# A nanobody against the proline loop of methylmalonyl-CoA epimerase

A proline, set between two aspartates in a short loop, was the landmark of this site on a bacterial methylmalonyl-CoA epimerase. A strand led into the loop, a helix followed it, and a second loop bearing an asparagine lay nearby. The binder was a nanobody of 117 residues.

Target sequence: MIKKIAHIAIAVNSVAEAAGFYAQQLGLKLTGKETVPHRKVTVGFIQLGETKIELVQPDAPDAPVARFLAERGPGLHHICFEVDDIEAEFQRLKDAGVRIVDPAPQPGADGTKAFFIHPKATGGVLIELSQKVQVLP

Starting nanobody: EVQLVESGGGLVQTGGSLRLSCTASGSISNFFAMGWYRQVPGTQYELVAGIIAGGGINYEDSVKGRFTISRDNAKNTLYLQMNSLKPEDTGMYYCAGLLDGSSKVSWGQGTQVTVSS

Predicted complex (target, then binder):
Amino acid sequence: MIKKIAHIAIAVNSVAEAAGFYAQQLGLKLTGKETVPHRKVTVGFIQLGETKIELVQPDAPDAPVARFLAERGPGLHHICFEVDDIEAEFQRLKDAGVRIVDPAPQPGADGTKAFFIHPKATGGVLIELSQKVQVLP
Amino acid sequence: EVQLVESGGGLVQTGGSLRLSCTASGSISNFFAMGWYRQVPGTQYELVAGIIAGGGINYEDSVKGRFTISRDNAKNTLYLQMNSLKPEDTGMYYCAGLLDGSSKVSWGQGTQVTVSS
């Protein structure tokens, strides 16, 4: 079951550079930063109550977010919903014929497992589902 | 279509150094992102180091402090300086790049690095 909006992700060229506007003009500072090797990105977190903004920077030319940035520049990238059972939701959506980007739930940022639903299935929005699966320090 | 050509691979003993070069047929300043990847045959490609225009440099954890990625726009070349080489660094090394405005990564043909005991 979907529990909440876990985060809203914004594609950026640089976490450090992009975070400046949030801190200086909106009073929203970075609360953490993490590399996600399998997606080849670095993520800056801005916690905002029960949800967060994620600033997503590519670390390599083949990072999926690098293509978005090369073609479109910085901007809103995806929305993530937290679920209580990621494996059950993955299987349910797969059995329903929903087009899923990932072959299985993958390690995500902030101690999660996650997968993406393809925008063709959602009316054009890249949607991520995630579940917290470990506690990070 | 931009072409990427690697050079500088070879055989080196443990603890040795190599510098890999990647020359582009067009200007490397037009790449939004570039990087070095490696592969032992029959395995997945592994990112070694990446460099992003307007962003930072990233290294795979096992090479941090030993490898350095750099660009020389005047020589139109991307470099990977590899120091303190270990047998586990053995593999085929590929240069890759994503041109600004492009949706497809360009890949070189690779250069072999072999680190002996």

All the structures and binding effects described here were computed, and none was measured. Residues are numbered sequentially along each chain, without an antibody numbering scheme.

In the starting model, the landmark proline, the target's P61, was surrounded by the binder's A33, Y37, L98 and V105. Binder Y37 also hydrogen-bonded to target D62, while L47, I52 and N58 covered the target's P58 to A60. On the helix, binder F32 and L98 lay against target A66 and A70, and binder G101 made a backbone-to-backbone hydrogen bond with A70. A script chose the mutations, applying each trial to the best design so far.

## The rim around the target's N13 and D59

Trial 1 combined F32Y in CDR1 with N58V in CDR2, and came out about level with the start in the prediction. Binder F32 had rested on the target's N13 and on a largely nonpolar patch formed by P58, A66, L69 and A70. Tyrosine kept the ring on that patch and added a hydrogen bond to N13. At binder position 58, valine leaned on target D59 as asparagine had. An exposed hydrogen bond often gains little because it replaces bonds to water, which may have applied here. Neither mutation was kept.

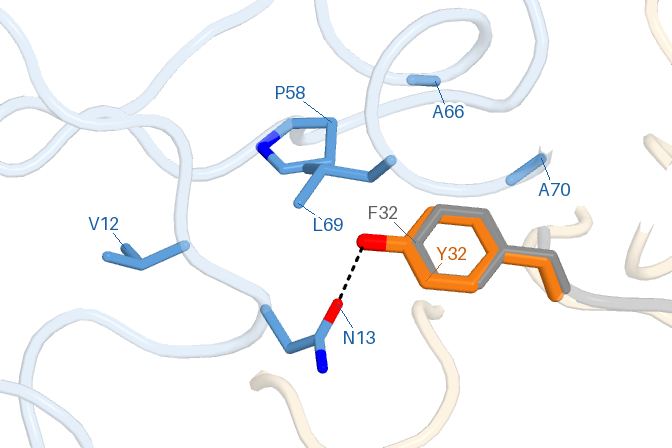
F32Y with target V12, N13, P58, A66, L69 and A70; in all close-ups the old side chain is gray, the new one orange and the target's residues blue. These views use one predicted model apiece and draw its polar contacts as dashes; the text follows the consensus of the predictions, so the two can differ.

Trial 2 made G54L in CDR2, which came out behind in the prediction. The glycine had only grazed the target's S14 and E17, and with leucine the complex could not be modelled with confidence. Glycine permits backbone angles that are costly for other residues, so the turn may have depended on it. The target's polar edge also offered little obvious reward for a greasy side chain. G54 stayed.

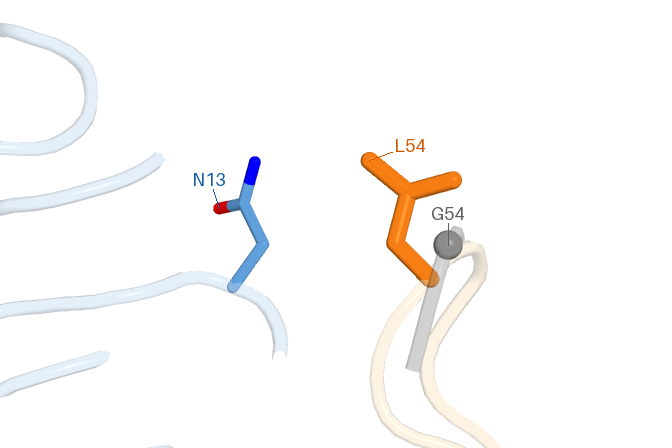
G54L beside target N13.

In trial 3, N58V with S103T finished behind the starting design in the prediction. Binder N58 had lain against target D59, and binder S103, in CDR3, against target R67. No reliable placement emerged for the variant, so there were no new contacts to compare. The old ones did not explain why such modest substitutions lost ground, and neither could be blamed alone. The pair was dropped.

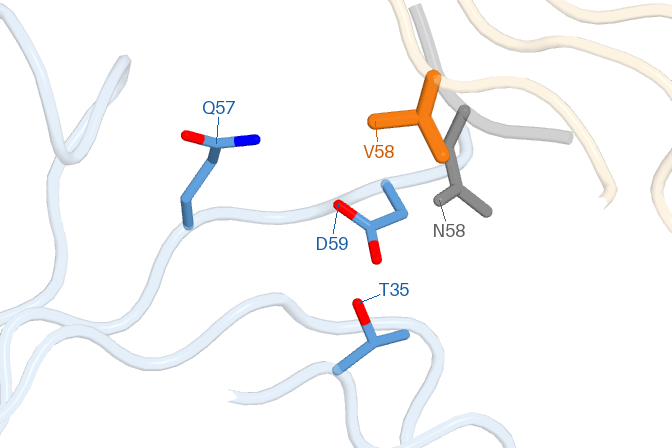
N58V with target T35, Q57 and D59.

Trial 4 tested G50K, and the prediction put it behind. Binder G50, at the base of CDR2, had made only marginal contact with target D59. A lysine near an aspartate might suggest a salt bridge, but the variant had no dependable binding geometry. One plausible reading is that the target's loop passed too close to leave room for a long, charged side chain. The starting sequence remained the best design so far.

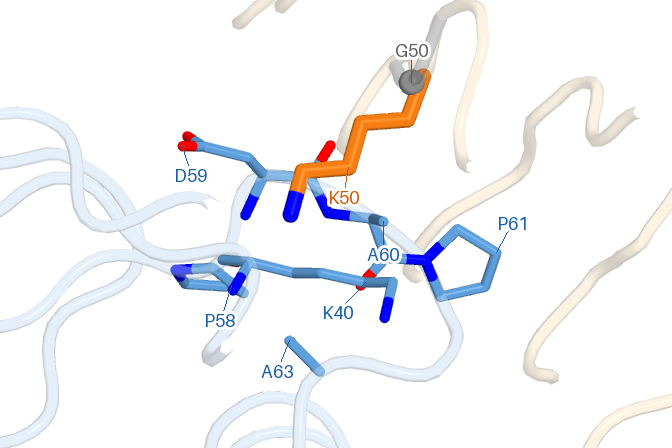
G50K, laid onto the earlier design's pose, with target K40, P58, D59, A60, P61 and A63.

## CDR3 along the helix

Trial 5 paired D100K with S103T and came out ahead in the prediction. Binder position 100 only brushed target A70, whether it held aspartate or lysine. At position 103, serine had contacted target R67, and threonine, with its extra methyl group, reached both R67 and E71.

That broader contact could have helped. So could the charge reversal at position 100, since the target's site was acidic overall, with D59, D62 and E71, although the lysine formed no salt bridge. The trial could not separate these possibilities, and S103T had also been part of the losing pair in trial 3. Both mutations were carried forward.

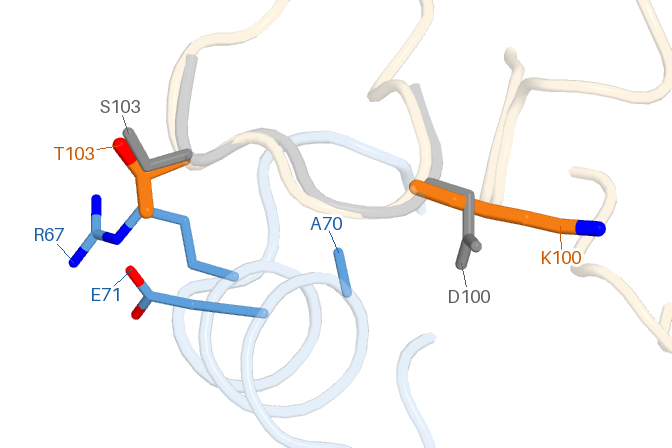
S103T and D100K with target R67, A70 and E71.

## CDR2 at the entrance to the proline loop

With G56R in CDR2 and G97L in CDR3, trial 6 moved ahead of the best design so far in the prediction. Binder G56 had lacked any consistent contact with the target. Arginine hydrogen-bonded to the backbones of target N13 and P58, lay along Q57 and formed a salt bridge with D59. Its long stem and flat, positively charged tip suit a place where backbone carbonyls and a carboxylate gather.

Binder G97 had been just within reach of target P61, whereas leucine made no lasting contact. Elsewhere, binder N58 gained a hydrogen bond to the backbone of D59, while I52 lost its contact with target A60, L98 with P61, and T103 with R67. The arginine offered the more obvious explanation for the gain, but an effect of L97 within the nanobody could not be excluded. Both were kept.

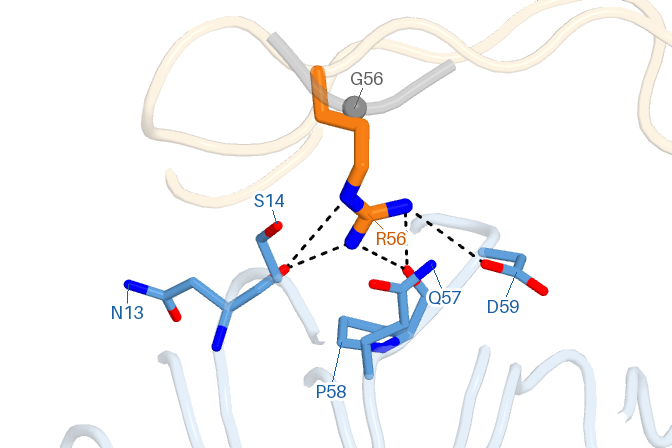
G56R with target N13, S14, Q57, P58 and D59.

Trial 7 made N58V on its own, and this came out ahead in the prediction. The asparagine's hydrogen bond to the backbone of target D59 disappeared, and valine scarcely reached that residue. Its neighbours, however, gained contacts: binder I52 settled against target D59 and A60, and binder A53 against target N13. The benefit therefore seemed indirect, perhaps a better seating of CDR2. The same mutation had appeared in a level pair and a losing pair, so its value may have depended on the surrounding sequence, which now included R56. V58 joined the best design so far.

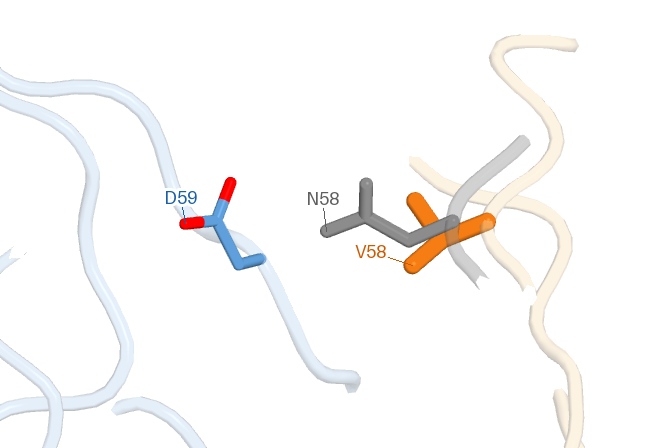
N58V beside target D59.

## The helix face and the proline loop

Trial 8 introduced L98V and G101S in CDR3, and the variant fell far behind in the prediction. Binder L98 had covered the target's A66, R67 and A70, while G101 had supplied the backbone hydrogen bond to A70. Afterwards the nanobody could not be placed with any certainty. The alanines of a helix present a low surface that a shorter valine might fail to reach, and a side chain at position 101 might disturb the close approach of the two backbones. Either could have contributed, and both mutations were discarded.

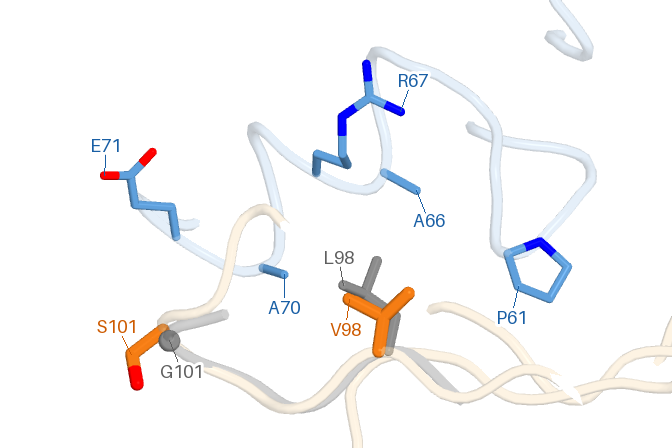
L98V and G101S with target P61, A66, R67, A70 and E71.

The single mutation of trial 9, G35S, came out far behind in the prediction. Binder G35 had only skimmed target P61, and serine pressed against it. At the same time, binder Y37 lost its hydrogen bond to the backbone of target D62. The empty space above the glycine probably served to receive the proline, so that even a small side chain displaced the loop and put a hydroxyl against a nonpolar ring. Gaining a contact did not mean gaining a better fit, and G35 was retained.

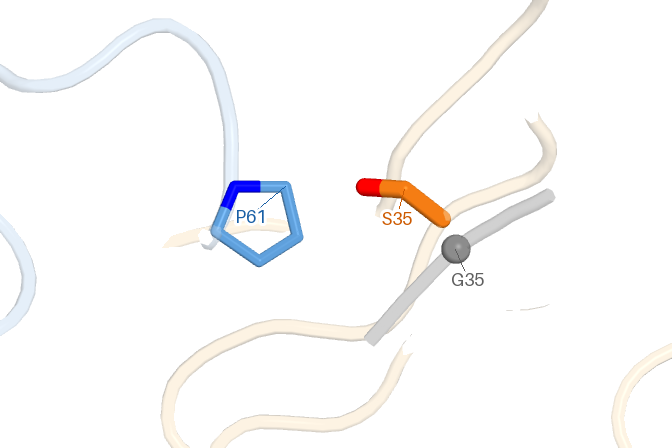
G35S beside target P61.

In trial 10, V58T and G101T together landed far behind in the prediction. Binder V58 had hardly met target D59, whereas G101 had been bonded to the backbone of A70. The model of the variant was too uncertain to give new contacts. Threonine resembles valine in shape but differs greatly from glycine, and both trials that replaced G101 had lost heavily. This pointed to position 101, although each of those trials included another mutation. The best design so far was unchanged.

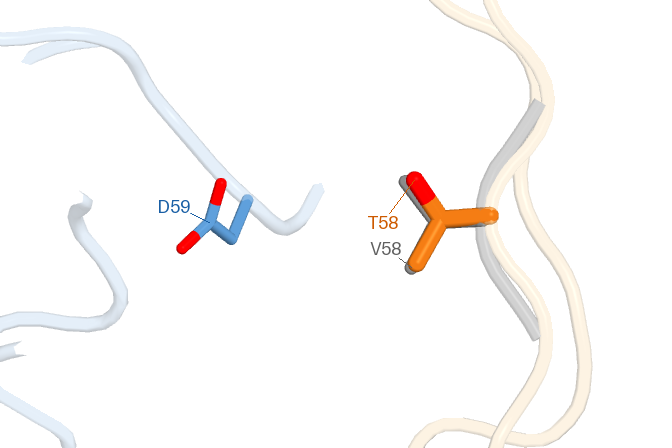
V58T, laid onto the earlier design's pose, beside target D59.

## The edges of the interface

Trial 11 tried F32Y alone and came out about even in the prediction. Like phenylalanine, the binder's tyrosine covered target P58, A66, L69 and A70, and it also touched and hydrogen-bonded to N13. As in trial 1, the ring appeared to do the useful work, with no clear return from the hydroxyl. F32 remained.

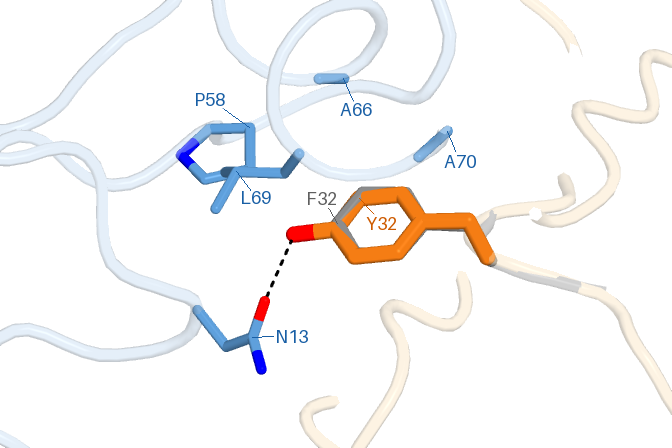
F32Y with target N13, P58, A66, L69 and A70.

S102G, the mutation in trial 12, left the prediction essentially unchanged. Serine and glycine at this CDR3 position both hovered at the margin of the target's R67, A70 and E71. Binder T103 lost its contact with E71 at no evident cost, suggesting that this contact carried little weight. The serine was left in place.

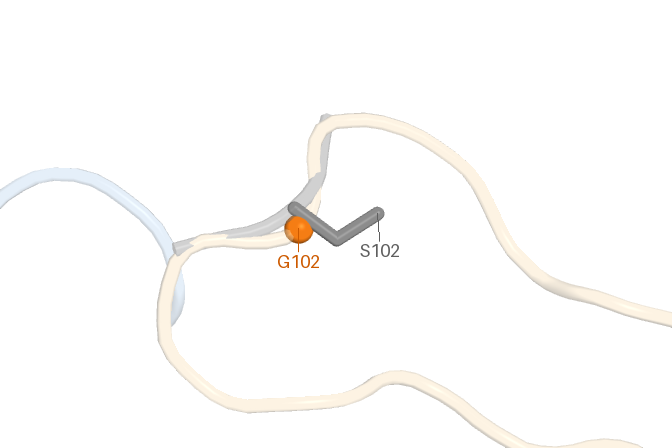
S102G, with no target residue close enough to be drawn.

Trial 13 brought F32Y and S102G together, and the pair came out neither clearly ahead nor behind in the prediction. Binder Y32 again kept the phenylalanine's nonpolar contacts and added a hydrogen bond to target N13. Binder G102 remained as peripheral to the helix as serine had been. Two separately neutral mutations showed no sign of cooperating, and neither was adopted.

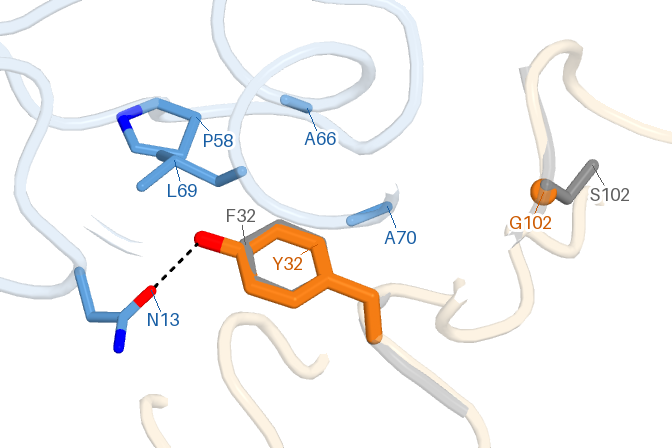
F32Y and S102G with target N13, P58, A66, L69 and A70.

For trial 14, R56Y was combined with T103S, and the result came out behind in the prediction. Binder Y56 preserved the hydrogen bond to the backbone of target P58, but lost the arginine's bond to N13, its contact with Q57 and its salt bridge with D59. Binder T103 had rested on target E71, while serine only grazed R67 and E71. Since losing the E71 contact had cost little in trial 12, the removal of arginine was the likelier cause, though it was not tested alone. R56 and T103 stayed.

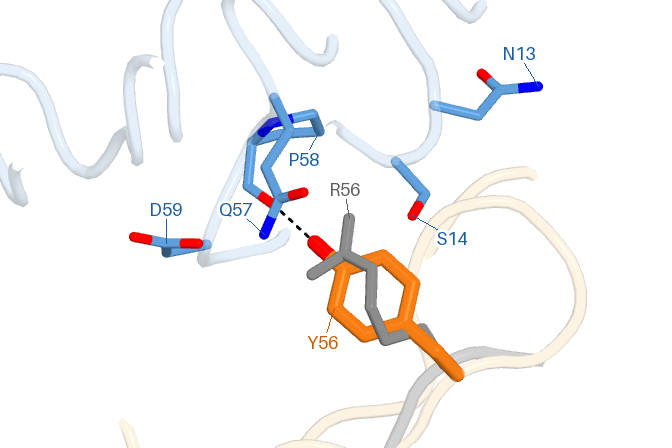
R56Y with target N13, S14, Q57, P58 and D59.

Trial 15 made V58K, which ran about level with the best design so far in the prediction. The binder's lysine lay against target D59, which valine had hardly reached, but it formed no salt bridge. With R56 already paired to that aspartate, another positive charge may have had little to add. V58 was kept.

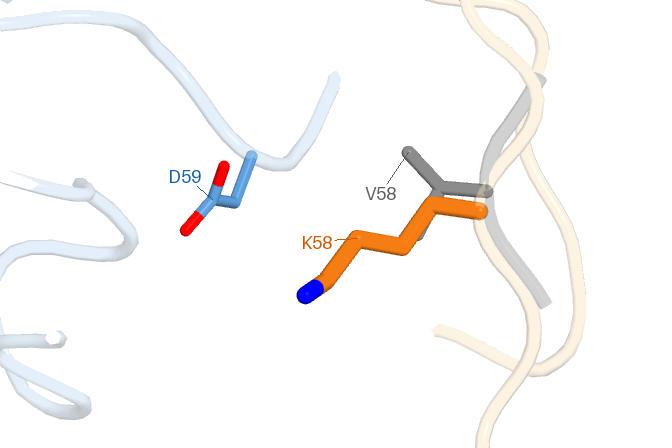
V58K beside target D59.

## The whole interface

The best design overall was the one made in trial 7, carrying G56R, N58V, G97L, D100K and S103T. It came out far ahead of the start in the prediction, and its interface was modelled with confidence.

Final nanobody: EVQLVESGGGLVQTGGSLRLSCTASGSISNFFAMGWYRQVPGTQYELVAGIIAGGRIVYEDSVKGRFTISRDNAKNTLYLQMNSLKPEDTGMYYCALLLKGSTKVSWGQGTQVTVSS

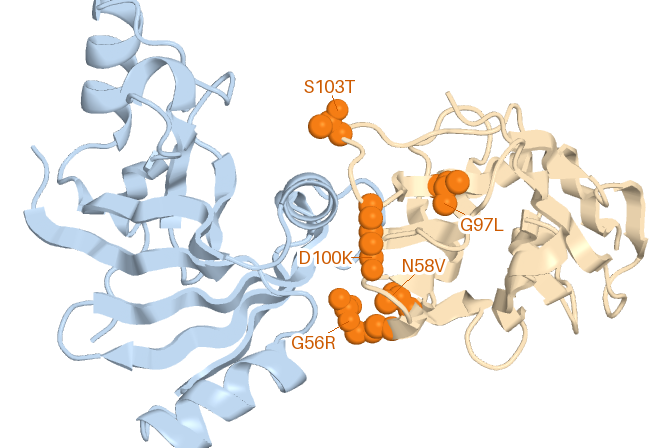
The whole final complex, with the target in pale blue, the binder in pale orange and the side chains that differ from the start as orange spheres.

The predictions favored a close, mostly nonpolar cradle for the target's P61, built from binder A33, Y37, L47 and I52, with Y37 also hydrogen-bonding to target D62 and V105 lying against it. On the helix side, they favored designs that kept an aromatic ring at binder position 32, either phenylalanine or tyrosine, along with leucine at 98 and glycine at 101, whose backbone bonded to target A70. The evidence for those last two came only from paired mutations.

At the polar rim, the favored designs had arginine at binder position 56, bridging the target's N13, P58 and D59. With it present, valine at 58 was predicted to do better than asparagine, and lysine about as well as valine. L97, K100 and T103 belonged to winning pairs, but their individual worth remained unknown, and position 102 accepted serine or glycine.

What the predictions most clearly disfavored was filling the spaces left by certain binder glycines: serine at 35, lysine at 50, leucine at 54 and, probably, serine or threonine at 101. They favored leaving room for the proline loop and the helix, and reaching the acidic rim with a long, positively charged side chain from position 56.